Designing a nanobody against septation protein SpoVG

The binding site on SpoVG from the Bacteroidota/Chlorobiota group posed a problem of mixed chemistry. A helix displayed small and nonpolar side chains among glutamates, lysines and an arginine, while a neighboring loop and strand offered backbone groups and an aromatic ring. A binder had to cover this surface without stripping water from polar groups and leaving them unpaired.

Target sequence: MRVLNMKKFSGSNHLRAFFDVETTEEITIKGFKIADGKNGLFIAPPSDQDKNDKKKYWDKVKMPRELKEKLTTMALAEYEKLSG

Starting nanobody sequence: QVQLVESGGGSVQAGGSLRLSCAASGSTFIIVRMGWFRQAPGKEREGVAALISYNGETYYANSVKGRFTVSLDNAKNTVYLQMNSLKPEDTALYYCAALAFNLDDEPPLGARKYWGQGTQVTVSA

Predicted starting complex, target first:
Amino acid sequence: MRVLNMKKFSGSNHLRAFFDVETTEEITIKGFKIADGKNGLFIAPPSDQDKNDKKKYWDKVKMPRELKEKLTTMALAEYEKLSG
Amino acid sequence: QVQLVESGGGSVQAGGSLRLSCAASGSTFIIVRMGWFRQAPGKEREGVAALISYNGETYYANSVKGRFTVSLDNAKNTVYLQMNSLKPEDTALYYCAALAFNLDDEPPLGARKYWGQGTQVTVSA
């Protein structure tokens, strides 16, 4: 599993970056995000806005907790490289 | 919740060596990156060395390359800074820093920066 195409975003109070994920099967999942929340920096999967409630979003990718922990570690490490 | 405790600071003569330690403890957490910063009197804090936990990659300031080595003991959640061939210019307060997330948070997997209290390194001519 690889983190790809990390791009920092500076136009928001909470959104920090976009990135893509390549799985071990070589599937590329585009549109992951790094955001700053009440407990610090976190990752969010690509999502769709709910058609009936514009404040609600639906995750397009689900991951078991252990895989999410691993991906969070990898993504935040790449993000910190860009910040120095 | 996460605590960083530095040790190993002190006074040495130029050309000497010191080994700094920084132990991370507290809640159940995962370290993303650990490293060392330093601040001399009248100067801004600067990064010295860092280590990425999941792949072991290391980074050094140009002023310390070849003299300082950062390493991590994952079993102890402890990062070390081996400082060799010390110069008077290395005199500073050395801070341990970590980017880590706490598995017990609600919501979980948010990462924060944590800082130690600092340990003084003094190198005399």
């Amino acid at each position: 599993m690889r983190v790809l195409n990390m791009k920092k975003f500076s136009g928001s109070n909470h959104l920090r970056a976009f990135f893509d994920v390549e799985t071990t099967e070589e599937i590329t999942i585009k549109g992951f995000k790094i955001a700053d929340g009440k407990n610090g920096l976190f990752i969010a999967p690509p999502s769709d806005q709910d058609k009936n409630d514009k404040k609600k979003y639906w995750d397009k990718v689900k991951m078991p907790r252990e895989l999410k922990e691993k991906l969070t570690t990898m993504a935040l490490a790449e993000y910190e490289k860009l910040s120095g | 919740q996460v605590q960083l405790v530095e040790s190993g600071g002190g006074s040495v003569q130029a050309g000497g060596s010191l080994r700094l330690s920084c132990a991370a403890s507290g809640s159940t957490f995962i370290i993303v990156r650990m490293g060392w910063f330093r601040q001399a009197p009248g100067k801004e804090r600067e990064g010295v060395a860092a280590l990425i936990s999941y792949n072991g990659e290391t980074y050094y300031a140009n002023s310390v390359k070849g003299r300082f080595t950062v390493s991590l003991d994952n079993a102890k959640n402890t990062v070390y800074l081996q400082m060799n061939s010390l110069k008077p210019e290395d005199t500073a307060l050395y801070y341990c820093a970590a980017l880590a997330f706490n598995l017990d948070d609600e919501p979980p997997l948010g990462a924060r920066k944590y800082w130690g209290q600092g340990t003084q390194v003094t190198v005399s001519a």

Residues are numbered sequentially along each chain, not by an antibody scheme. All structures and effects on binding were computed from predictions of the interface, and none was measured.

In the starting model, nanobody residues V32, I52, Y54 and F101 lay along the target helix, while R33 and E57 formed salt bridges with target E80 and K81, respectively. The third complementarity-determining region (CDR3) also reached target N39 and L41. Each trial altered the best nanobody so far, called the reference.

Trial 1. The predicted effect of L99N on binding, judged against the starting design, was a large reduction. In CDR3, L99 had rested against target E80, and with asparagine there the nanobody could not be placed reliably. The shorter, polar side chain may have been a poor replacement for leucine's nonpolar surface. The starting design remained the reference.

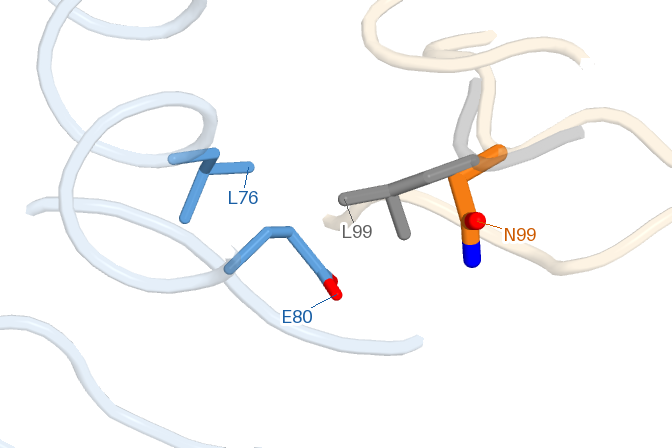
L99N beside target L76 and E80, with the old side chain in gray, the new one in orange and target residues in blue. Throughout, dashed lines are the polar contacts of just the one model drawn; the text goes by what most predictions agree on, which may be fewer bonds.

Trial 2. The G110F variant was predicted to bind more tightly than the reference. G110 in CDR3 had only grazed target residues N39 to F42, whereas phenylalanine packed against N39, G40 and F42. The ring probably covered surface that glycine had left open. Nanobody P108 also gained contact with target F42, and D105 exchanged its contact with target N39 for a backbone hydrogen bond to target R65. Nanobody I30 lost its packing against target E69, and E106 its hydrogen bond to target N39. G110F was carried forward.

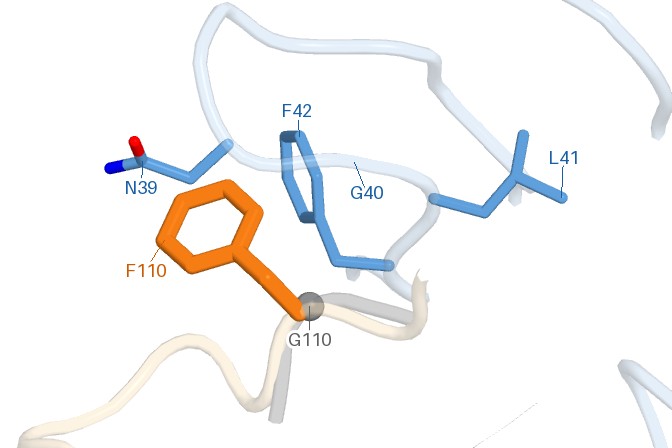
G110F with target N39, G40, L41 and F42.

Trial 3. With Y54S/F110Y/A111L applied, predicted binding was greatly reduced. In the reference, Y54 of CDR2 covered target T73, M74 and A77, F110 lay against the target loop, and A111 of CDR3 shared a backbone hydrogen bond with target L41. The variant, which lost a ring at the helix and gained bulk near the loop, gave no dependable complex. No single substitution could be blamed from this trial, and none was kept.

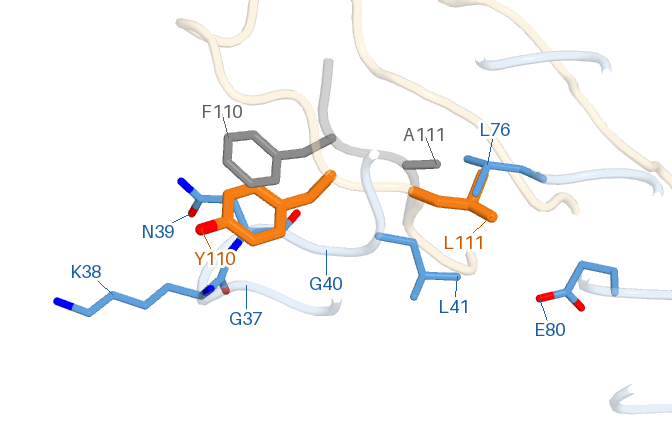
F110Y and A111L, overlaid on the reference pose, near target G37 to L41, L76 and E80.

Trial 4. The L99W/F101S/F110W variant was predicted to associate with the target far less readily than the reference. Bulky tryptophans replaced the CDR3 residues facing target E80 and the target loop, while serine removed the ring that had spanned target E69, T72 and T73. Either crowding or lost packing could have been responsible, but the modelled arrangement was too uncertain to distinguish them. The reference was unchanged.

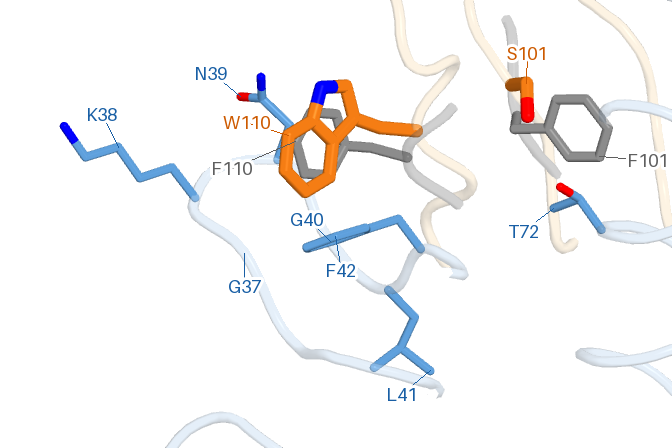
F110W and F101S with target G37 to F42 and T72.

Trial 5. Y54S alone was predicted to impair binding severely. Serine retained a hydroxyl group but lacked the ring that had covered target T73, M74 and A77, and no reliable binding geometry emerged. This largely nonpolar patch probably needed a broad side chain over it. The loss of Y54 was also sufficient to account for trial 3, leaving the other two substitutions there unjudged. Tyrosine was retained.

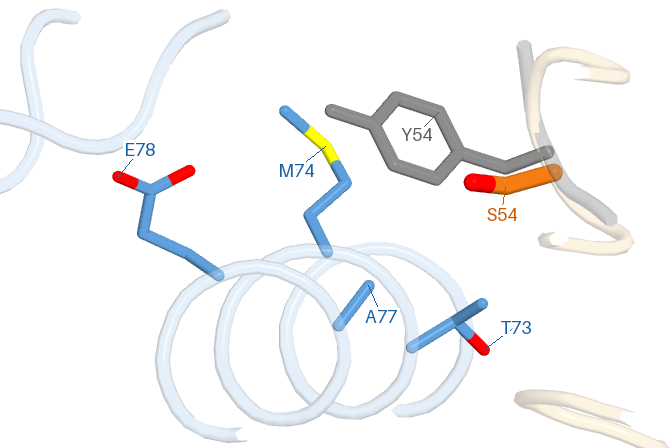
Y54S with target T73, M74, A77 and E78.

Trial 6. The computed effect of I30L/V32I/A111R was a large loss of binding relative to the reference. In CDR1, I30 had scarcely reached target T73, while V32 sat against target T73, L76 and A77. A111 had bonded to target L41 through its backbone, where a long, charged side chain may have been hard to accommodate. Without a trustworthy model of the variant, the cause stayed unresolved, and all three were discarded.

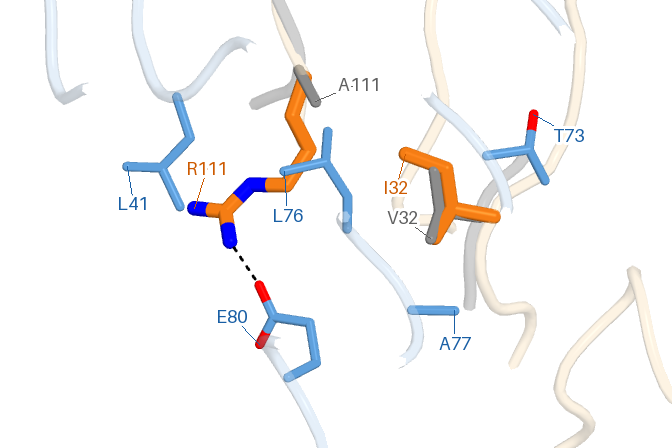
A111R and V32I with target L41, T73, L76, A77 and E80.

Trial 7. The R33G variant was predicted to bind less tightly than the reference. By this stage R33 in CDR1 only brushed target E80 and K81. Glycine made no persistent contact, although nanobody K113 gained a salt bridge to target E80. These contacts did not readily explain the decline, which may have reflected a looser CDR1 or the loss of positive charge near the glutamate. Arginine stayed.

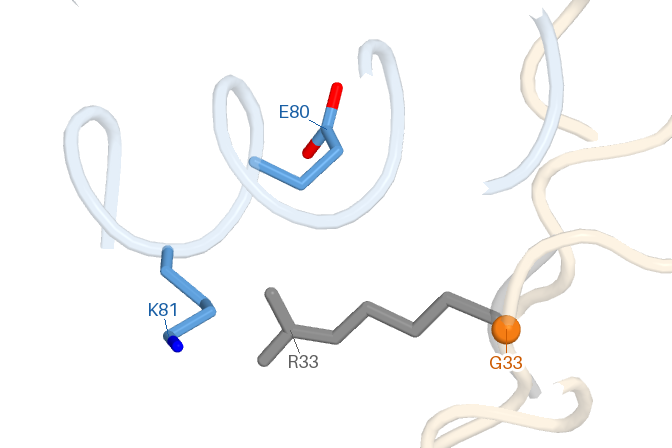
R33G with target E80 and K81.

Trial 8. With R112L applied, binding was predicted to be roughly maintained. R112 in CDR3 had packed against target N39 and hydrogen-bonded to it, including to its backbone. Leucine gave up those bonds but lay against target N39 and G40, and nanobody K113 again paired with target E80. The gains may have offset the losses, and the substitution was not adopted.

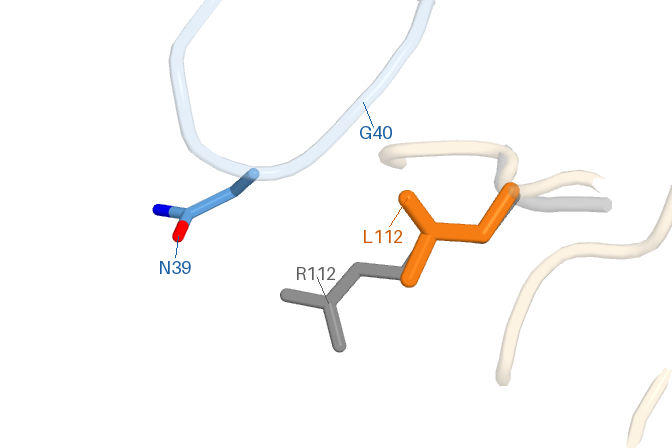
R112L with target N39 and G40.

Trial 9. The I30R variant was expected to associate more readily than the reference. Isoleucine had made only marginal contact with target T73, whereas arginine formed a salt bridge with target E69. Its length and positive charge apparently let an underused CDR1 position reach an acidic partner. Nanobody Y54 also gained a hydrogen bond to target E78. I30R joined G110F in the reference.

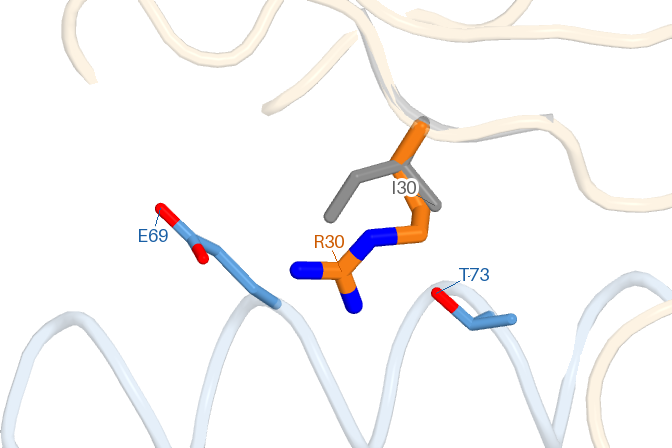
I30R with target E69 and T73.

Trial 10. L99N/D105G/R112K, all in CDR3, impaired predicted binding. N99 still contacted target E80 and added a hydrogen bond to it, and G105 preserved the backbone bond to target R65. K112 stayed against target N39 but lost arginine's hydrogen bond to that residue's backbone. Trial 1 made L99N the likeliest cause, though it was not isolated here. A new hydrogen bond need not repay the cost of removing water from its partners. The set was dropped.

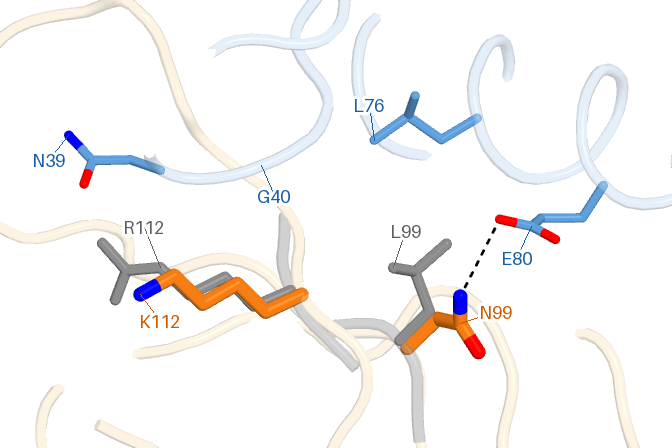
L99N and R112K with target N39, G40, L76 and E80.

Trial 11. The predicted effect of F110H, judged against the reference, was about neutral. Histidine packed against target N39, G40 and F42, just as phenylalanine had. This suggested that a flat ring mattered more than strong hydrophobicity on this partly polar surface. Phenylalanine remained in the reference.

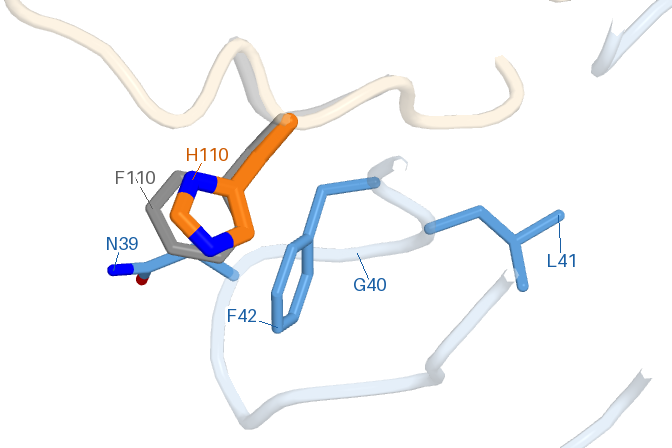
F110H with target N39, G40, L41 and F42.

Trial 12. The V32I/A100P/F110E variant was predicted to bind far less tightly than the reference, and its position on the target could not be established. V32 had touched target L76 and A77, while A100 in CDR3 had no stable contact. Proline might have distorted CDR3, and glutamate put a negative charge in place of the ring facing target N39, G40 and F42. These effects could not be separated, and nothing was carried forward.

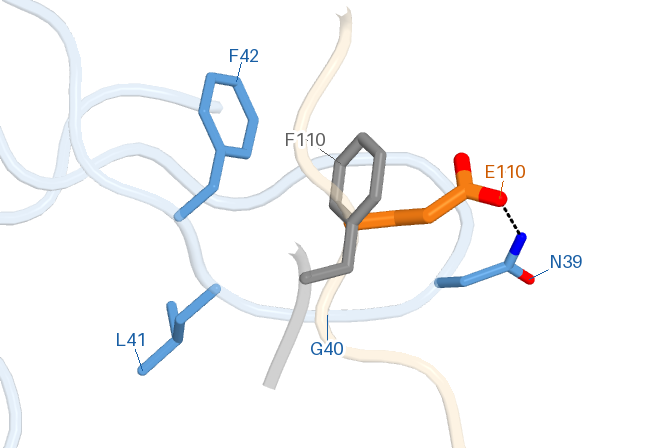
F110E with target N39, G40, L41 and F42.

Trial 13. With I31V applied, modelled binding was essentially maintained. Both isoleucine and valine at this CDR1 position only skimmed target T73, so removing one carbon presumably cost little packing. The reference kept I31.

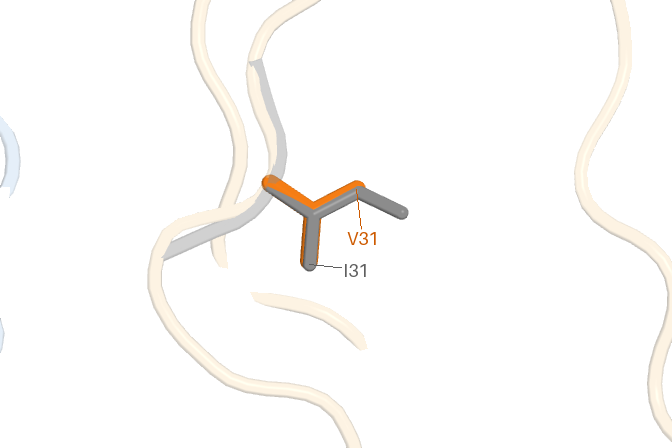
I31V, with no target residue near enough to be drawn.

Trial 14. The I52F/D105G/R112K variant was predicted to associate more readily than the reference. I52 in CDR2 had hardly reached target A77, but phenylalanine packed against target A77, E80 and K81, plausibly using the hydrocarbon portions of the charged side chains. Nanobody Y54 gained a hydrogen bond to target K81. As in trial 10, G105 kept its backbone bond to target R65, and K112 touched target N39 without hydrogen bonding. The contacts pointed toward I52F, but no variant tested it alone. All three substitutions entered the reference.

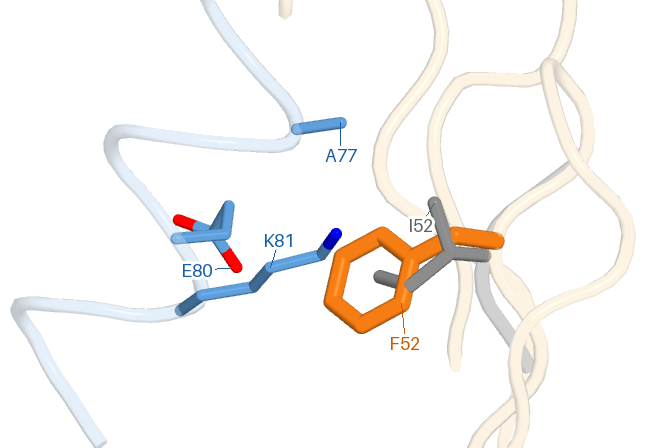
I52F with target A77, E80 and K81.

Trial 15. V32I made no appreciable difference to predicted binding. Isoleucine preserved valine's contacts with target L76 and A77 and also reached target T73, without evident benefit. This tolerance suggested that the accompanying substitutions had caused the losses in trials 6 and 12, although the reference had since changed. Valine was kept.

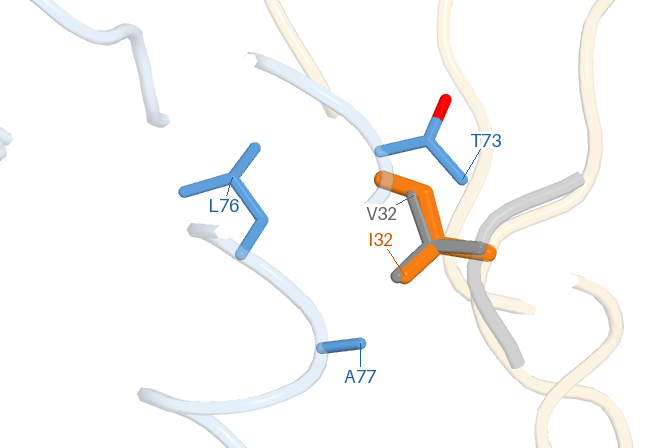
V32I with target T73, L76 and A77.

Trial 16. The computed effect of L99Y/F101Y/A111T on binding was a large reduction from the reference. In CDR3, Y99 still lay against target E80. Y101 retained the former ring's contacts and added hydrogen bonds to target T73 and the backbone of target E69, while T111 kept the bond to target L41 and gained contact with target L76. The contacts therefore did not explain the result, although strain or burial of three new hydroxyl groups may have contributed. The set was rejected.

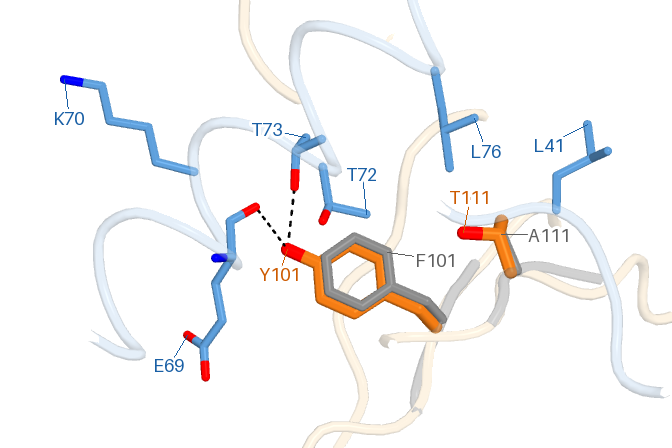
F101Y and A111T with target L41, E69, K70, T72, T73 and L76.

The best design overall came from trial 14 and carried I30R/I52F/D105G/G110F/R112K. It was predicted to bind far better than the starting nanobody, with moderate confidence in the modelled interface.

Final nanobody sequence: QVQLVESGGGSVQAGGSLRLSCAASGSTFRIVRMGWFRQAPGKEREGVAALFSYNGETYYANSVKGRFTVSLDNAKNTVYLQMNSLKPEDTALYYCAALAFNLDGEPPLFAKKYWGQGTQVTVSA

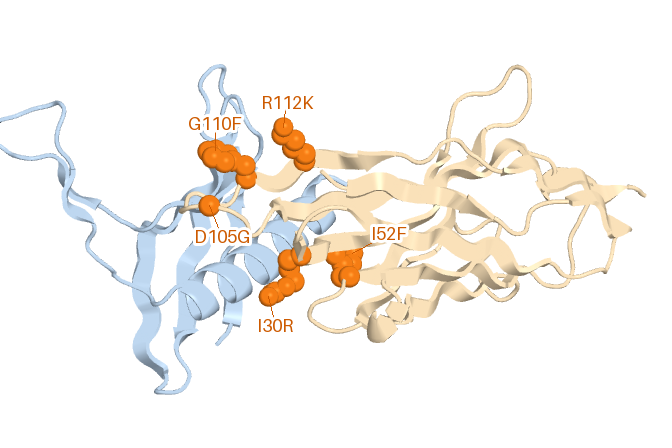
The whole final complex, with the target in pale blue, the nanobody in pale orange and side chains that differ from the start as orange spheres.

For this target, the predictions favored aromatic packing bordered by complementary charges. On the helix, nanobody Y54 covered target M74 and A77, F52 spanned target A77, E80 and K81, and F101 lay over target E69, T72 and T73. Of these three, only Y54 was tested alone. Nanobody R30, R33 and E57 paired with target E69, E80 and K81, respectively. Leucine suited nanobody position 99, and either valine or isoleucine suited position 32. At the target loop and strand, the predictions favored phenylalanine or histidine at nanobody position 110, next to the backbone bond from A111 to target L41, while position 112 tolerated a nonpolar replacement.

The predictions disfavored serine at nanobody position 54, glycine at 33 and asparagine at 99. Every combination that enlarged L99 or A111, or replaced F101, also fared much worse, as did the one containing A100P and F110E, so these changes warranted caution without being individually implicated. Extra hydrogen bonds alone were no assurance of tighter predicted binding.